Q: The target is a DUF7674 domain-containing protein from Bacillota: MKYCNLSKELIICIPELRTIYEQELELWDGEDPGAHNIFGDVLNPFLIQELRKNIKGELLERIFEFLEKMATSNDVLVKEVLGCTVLERIGDDKAILKKAEKYMKKETKKISEEIENGWRK

The starting nanobody, numbered sequentially, is: DVQLVESGGGLVQPGGSLRLSCAASGFSVRWSYLGWFRQAPGKEREFIGTILWGSGETWYAVSEKGRFTISRDNSKNTLYLQMNSLRPEDTAVYYCARARDNNGRDEPDYWGQGTLVTVSS

Co-folded model of the target and the binder:
Amino acid sequence: MKYCNLSKELIICIPELRTIYEQELELWDGEDPGAHNIFGDVLNPFLIQELRKNIKGELLERIFEFLEKMATSNDVLVKEVLGCTVLERIGDDKAILKKAEKYMKKETKKISEEIENGWRK
Amino acid sequence: DVQLVESGGGLVQPGGSLRLSCAASGFSVRWSYLGWFRQAPGKEREFIGTILWGSGETWYAVSEKGRFTISRDNSKNTLYLQMNSLRPEDTAVYYCARARDNNGRDEPDYWGQGTLVTVSS
Repeated sequence: MKYCNLSKELIICIPELRTIYEQELELWDGEDPGAHNIFGDVLNPFLIQELRKNIKGELLERIFEFLEKMATSNDVLVKEVLGCTVLERIGDDKAILKKAEKYMKKETKKISEEIENGWRK
Repeated sequence: DVQLVESGGGLVQPGGSLRLSCAASGFSVRWSYLGWFRQAPGKEREFIGTILWGSGETWYAVSEKGRFTISRDNSKNTLYLQMNSLRPEDTAVYYCARARDNNGRDEPDYWGQGTLVTVSS
């Protein structure tokens, strides 16, 4: 899993995002938004909404399987999208974070815990 | 406590260069965006750019046109803004901030006190 392919791999694995993704691309008027903007503006709102629905589903399992592939990547830039953009935003709402933790795999959970400990005041 | 402390501001002639520093303490920088903003007299704060601390990846406002460079020094926990080819319209108070995204669209959650840069003949 490489940083340069990350947005395309996301849509292949989670095709439910395609309509939102295409709408986001229109806002960028032909420019490449980059992975941080795609994950931040396309995946995050969708994922947070799915977590809030409180519905058991294969969709959330697929999303968190994809996030775990990011967490285990040898590409540090991929891990930064996961940590700085996805997991940072999930941590803004403790109720959402608790629901997400039920789906997090081993390496995703380690990064999430590191982030939450770093924000303590 | 979270602290961001800018330094290095001052008076510089048009065409000159200046490097600003921002010392960060009281939080983990690893999963953070850090950014530079400025506020000219009578104007709103303007986004300059961000850096991801871990990788050093940077993003800049389109208006900067390559005159400014953001970097950091891990050993000193310090963020830098190198400004070259300075113009009178660059006169402003310059702020470092803990940003929430790569493009400055979301409000930063912590701000430094600012350092004044005056570009005048």

A: All structures and outcomes here are computed by a structure prediction model rather than measured, so real binding may differ.

Q: The first variant changes N to P at position 102, in CDR3, where asparagine grazes target H36 and N37. What happens?

A: Predicted affinity rises sharply, and this becomes the template for further changes. Proline's contacts are just as light, so the benefit may come from stiffening the loop.

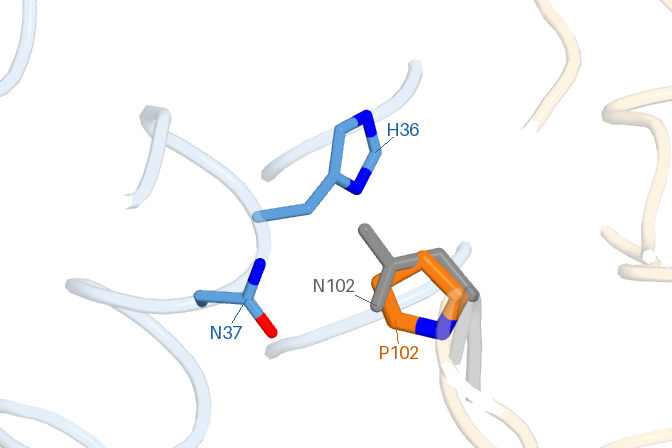
N to P at position 102, with the old side chain gray, the new one orange, and target H36 and N37 blue. Each close-up shows one of several predicted models, with close polar atoms joined by dashes; the text follows the consensus of the predictions, so the two can differ.

Q: What about R to G at position 105? This CDR3 arginine hydrogen-bonds to target N37 and forms a salt bridge with D41.

A: It is predicted to be very harmful, so arginine stays. No reliable pose emerges, perhaps because glycine both removes those bonds and loosens the loop.

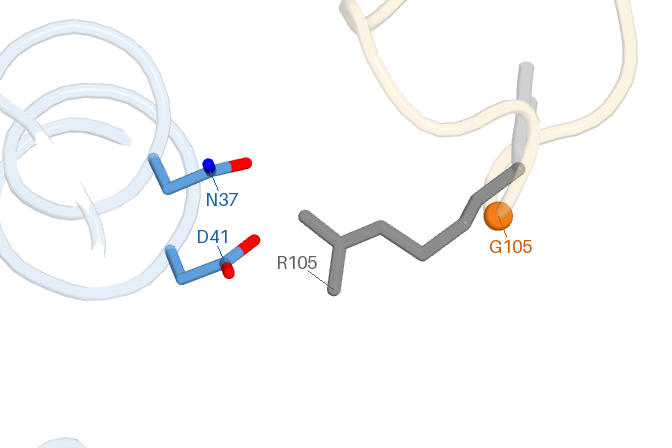
R to G at position 105, beside target N37 and D41.

Q: In CDR1, W31 rests against target K79, G83, C84, I111, E114 and I115, and hydrogen-bonds to E114. How does W to I at position 31 fare?

A: It underperforms badly in silico, leaving the template unchanged. The binder's placement becomes uncertain; isoleucine is probably too small to cover this helical surface, and its side chain cannot hydrogen-bond.

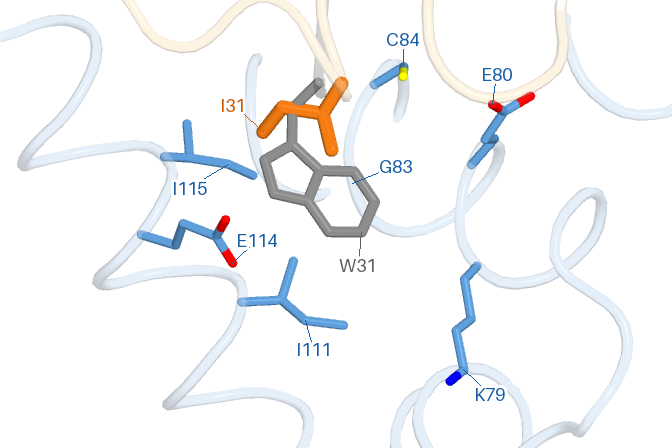
W to I at position 31, overlaid on the template's pose, near target G83, I111, E114 and I115.

Q: And L to G at position 52, where the CDR2 leucine nestles against target H36, E80 and C84?

A: Predicted affinity falls steeply, and leucine is kept. The model cannot place this variant with confidence, which suggests that leucine's bulk helps seat the binder.

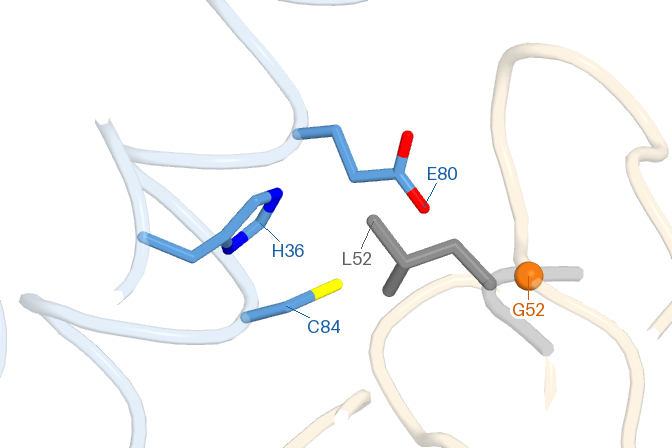
L to G at position 52, with target H36, E80 and C84.

Q: Nearby, S55 hydrogen-bonds to target E80 through backbone and side chain. What does S to N at position 55 do?

A: The variant is predicted to bind much more weakly and is dropped. Asparagine touches target L77 and still bonds to E80, but the backbone bond disappears, as do some polar contacts elsewhere. The larger residue may displace the loop.

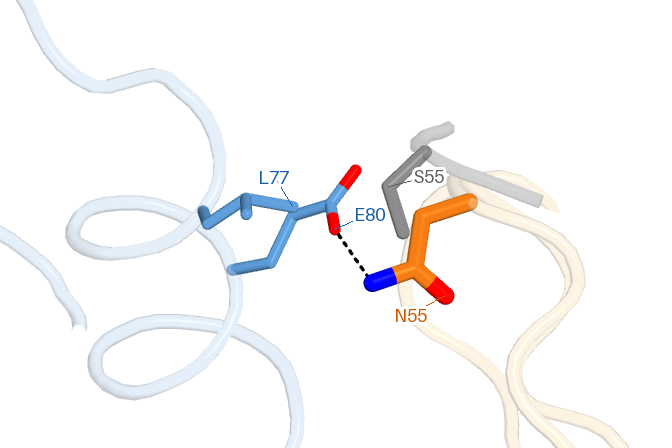
S to N at position 55, near target L77 and E80.

Q: In CDR3, D106 forms a salt bridge with target R89. What about D to G at position 106?

A: It is predicted to be harmless but no gain, so the template stands. Glycine makes no lasting contact, yet binder D109 now pairs with target R89, which may compensate.

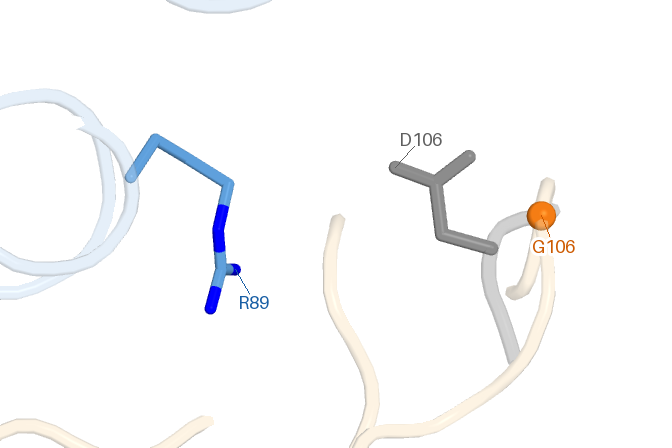
D to G at position 106, beside target R89.

Q: And D to P at position 106, replacing the same partner of target R89?

A: That underperforms in silico and is set aside. Proline also lacks a lasting contact, but no substitute bridge appears, possibly because its rigid backbone keeps the loop from adjusting.

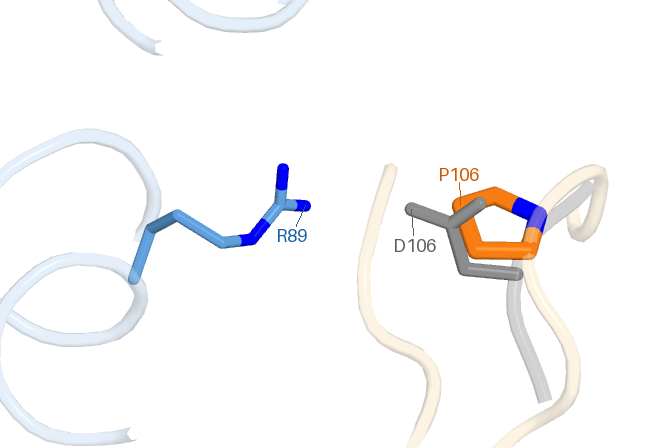
D to P at position 106, beside target R89.

Q: E57, in CDR2, hydrogen-bonds to target Y3. What follows from E to D at position 57?

A: Predicted affinity falls, so glutamate stays. Aspartate only brushes target L77. It has the same charge but is a carbon shorter, probably too short to reach Y3.

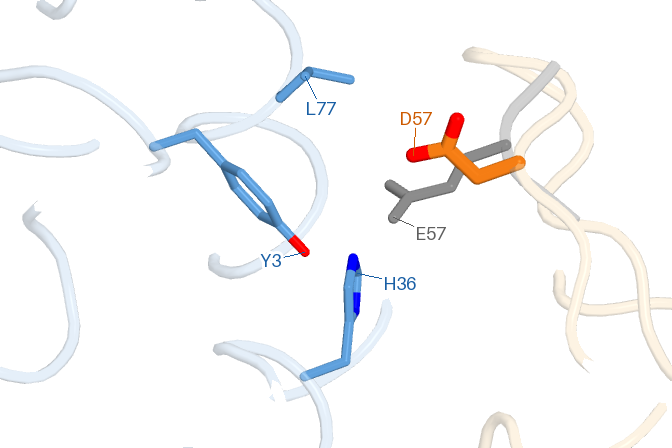
E to D at position 57, with target Y3, H36 and L77.

Q: How about R to E at position 98, where the CDR3 arginine lies against target W119?

A: The change is predicted to be harmful and is not kept. Glutamate finds no steady partner, and binder R100 and D106 lose their bridges to target E88 and R89, respectively. Reversing the charge may upset that network.

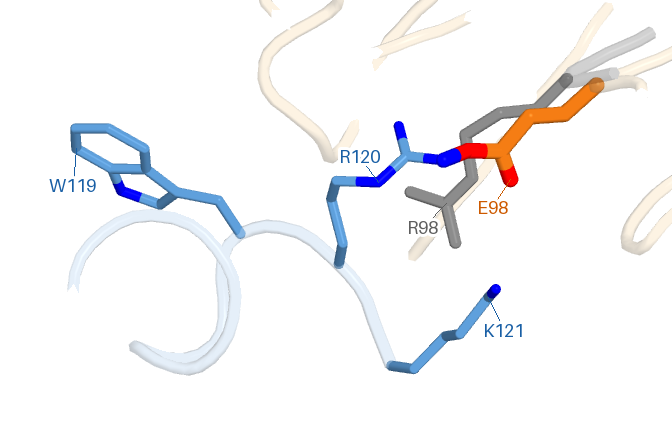
R to E at position 98, near target W119, R120 and K121.

Q: In CDR2, G54 scarcely reaches target E80. What comes of G to L at position 54?

A: It outperforms the template in silico and is carried forward alongside P102. Leucine settles against target V76 and E80 and adds a backbone hydrogen bond to E80. Covering the hydrophobic valine plausibly contributes.

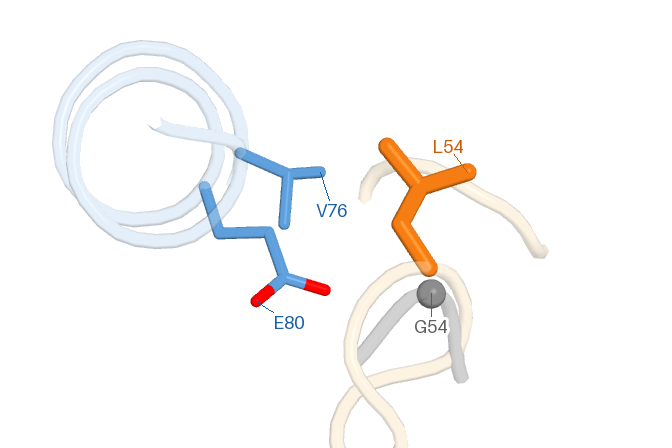
G to L at position 54, with target V76 and E80.

Q: What about W to Y at position 31? Tryptophan still spans the target patch around G83 and I111, bonding to E114.

A: Predicted affinity falls a long way, so tryptophan remains. Tyrosine keeps most of the packing but loses target K79 and its own bond to E114. Its hydroxyl apparently cannot stand in for the indole NH.

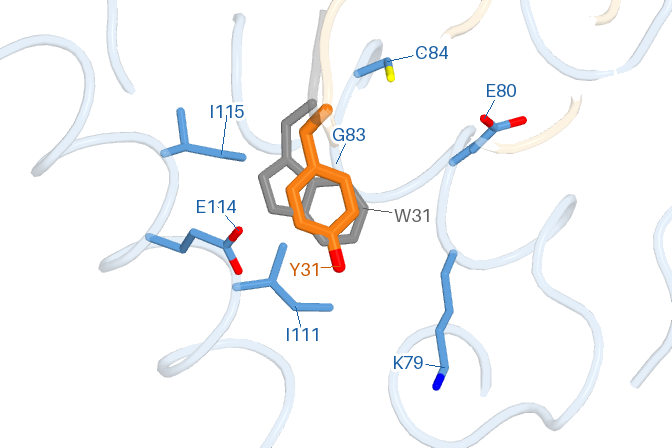
W to Y at position 31, near target K79, G83, I111, E114 and I115.

Q: And D to Y at position 106, where aspartate still pairs with target R89?

A: This is predicted to be harmless, roughly matching the template without replacing it. Tyrosine hydrogen-bonds to target D41, while binder D109 again takes over target R89, likely offsetting the loss.

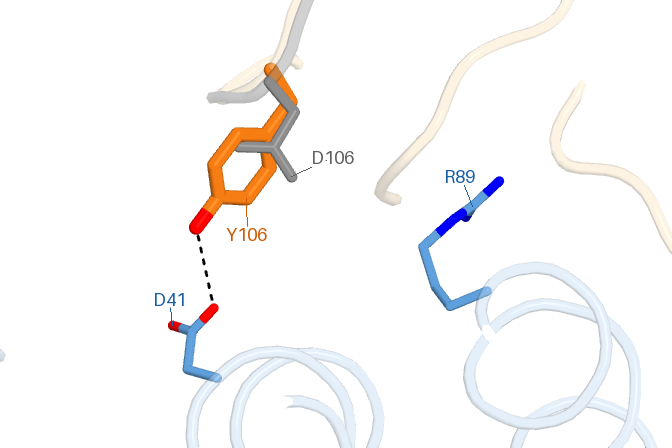
D to Y at position 106, with target D41 and R89.

Q: Binder L54 now covers target V76 and E80. How does L to F at position 54 compare?

A: It underperforms by a wide margin in silico, and leucine stays. Phenylalanine keeps the same contacts, backbone bond included, though binder S55 loses touch with target L77. The contacts do not explain so large a drop.

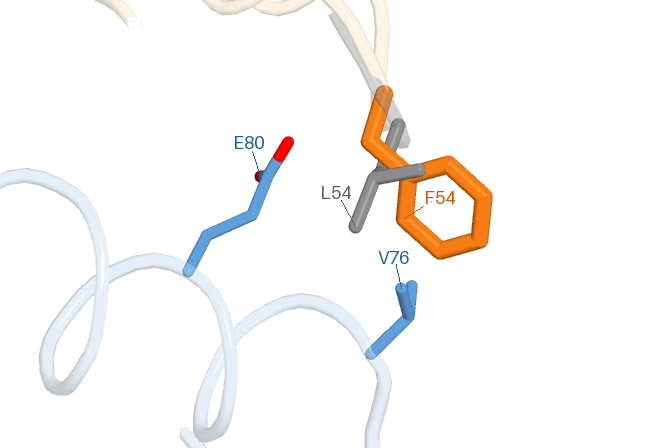
L to F at position 54, with target V76 and E80.

Q: What of W to F at position 31, replacing the ring that reaches target K79 and bonds to E114?

A: It is predicted to bind far more weakly, so the template holds. Phenylalanine lies against target G83, C84, I111, E114 and I115 but, like tyrosine, misses K79 and the hydrogen bond. An aromatic ring alone seems insufficient.

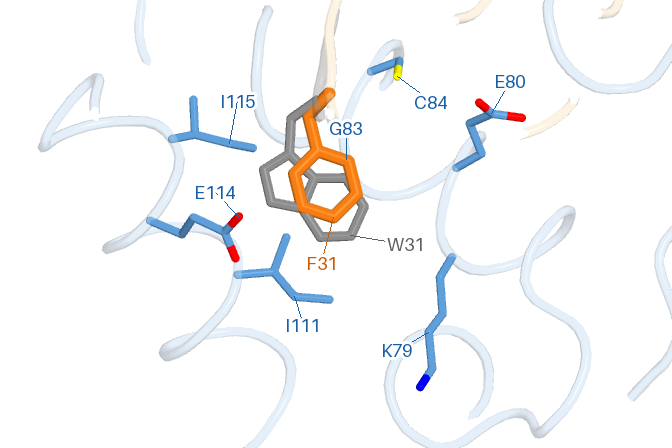
W to F at position 31, near target K79, G83, C84, I111, E114 and I115.

Q: Another variant combines Y to I at position 33 with D to E at position 106. The CDR1 tyrosine touches target H36 and C84 and hydrogen-bonds to H36 and T85; the aspartate pairs with target R89. What is the result?

A: It is predicted to bind more tightly, and both changes enter the template. Isoleucine touches only target C84, while glutamate keeps the R89 bridge despite approaching the like-charged D41. Binder F27 gains a backbone-to-backbone hydrogen bond with target G118, perhaps reflecting better seating. Neither change can be credited separately.

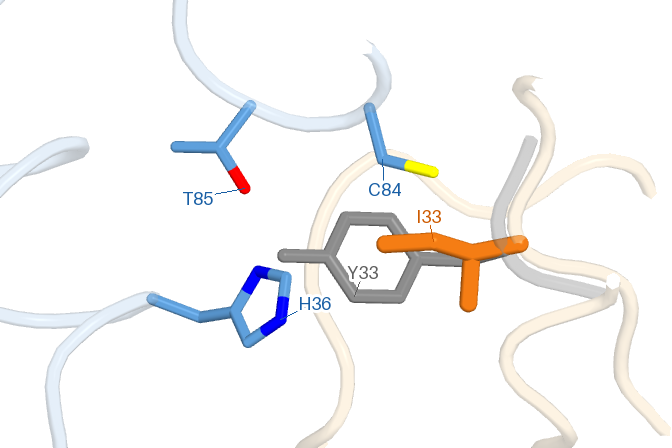
Y to I at position 33, with target H36, C84 and T85.

Q: And S to Y at position 55, where serine still holds target E80 by backbone and side chain?

A: That is predicted to be strongly harmful, so serine is retained. Tyrosine leans on target V76 without bonding to E80, and binder L54 loses its own V76 contact and E80 bond. As with asparagine, crowding is a plausible cause.

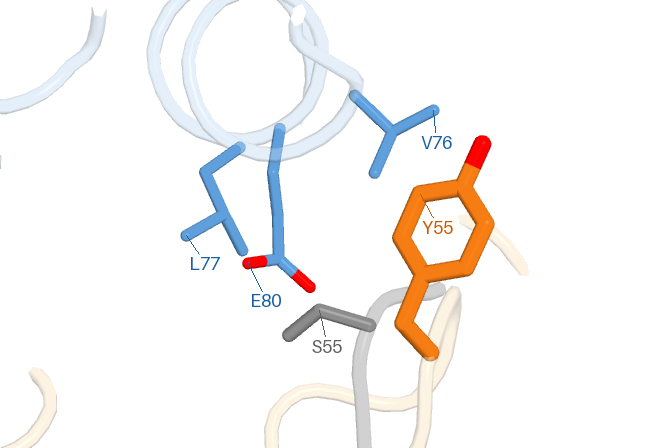
S to Y at position 55, near target V76, L77 and E80.

Q: What about W to Q at position 31? Here tryptophan contacts target K79, G83, I111 and I115 and bonds to E114.

A: Predicted affinity falls sharply, and the change is discarded. No dependable pose appears. Glutamine can donate a hydrogen bond but presumably lacks the broad surface needed here.

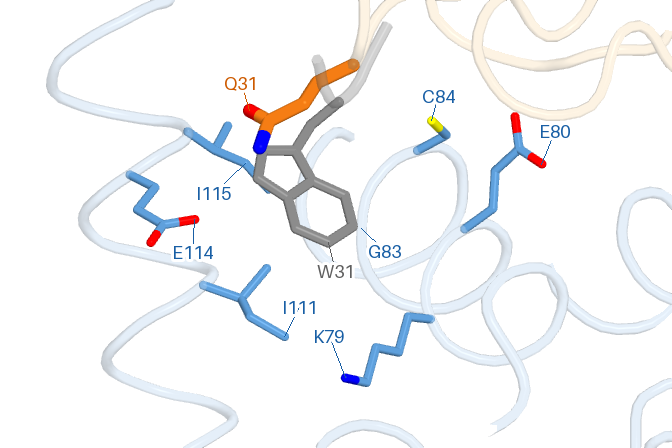
W to Q at position 31, near target K79, G83, I111, E114 and I115.

Q: Which design ranks highest overall?

A: The template carrying I33, L54, P102 and E106 far outperforms the start in silico, with a confidently modelled interface: DVQLVESGGGLVQPGGSLRLSCAASGFSVRWSILGWFRQAPGKEREFIGTILWLSGETWYAVSEKGRFTISRDNSKNTLYLQMNSLRPEDTAVYYCARARDPNGREEPDYWGQGTLVTVSS

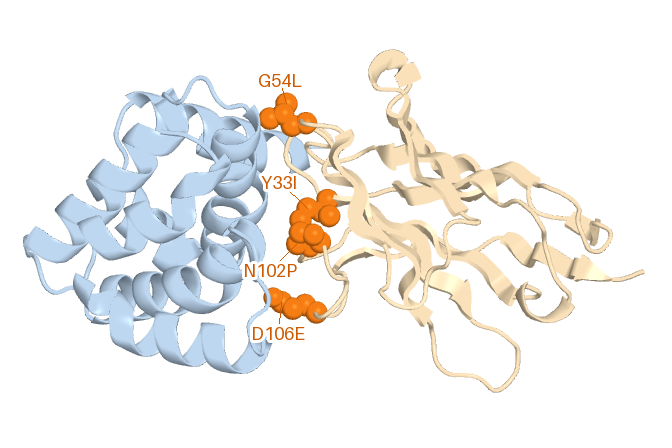
The whole final complex, with the target pale blue, the binder pale orange, and side chains that differ from the start as orange spheres.

Q: What does this target want from a binder?

A: In CDR1, the predictions favor tryptophan at position 31, covering the target helices around G83, I111 and I115 while bonding to E114. In CDR2, they favor surrounding target E80 with leucines at binder positions 52 and 54 and a small, hydrogen-bonding serine at 55, plus glutamate over aspartate at 57.

In CDR3, they favor proline at 102 and arginines at 98 and 105. In the final model, binder R98 meets target E88 and W119, while R105 rests on target W28. Binder position 106 is more permissive, and glutamate there is favored together with isoleucine at 33.

They argue against smaller residues at binder position 31, glycine at 52 or 105, phenylalanine at 54, added bulk at 55, glutamate at 98 and proline at 106.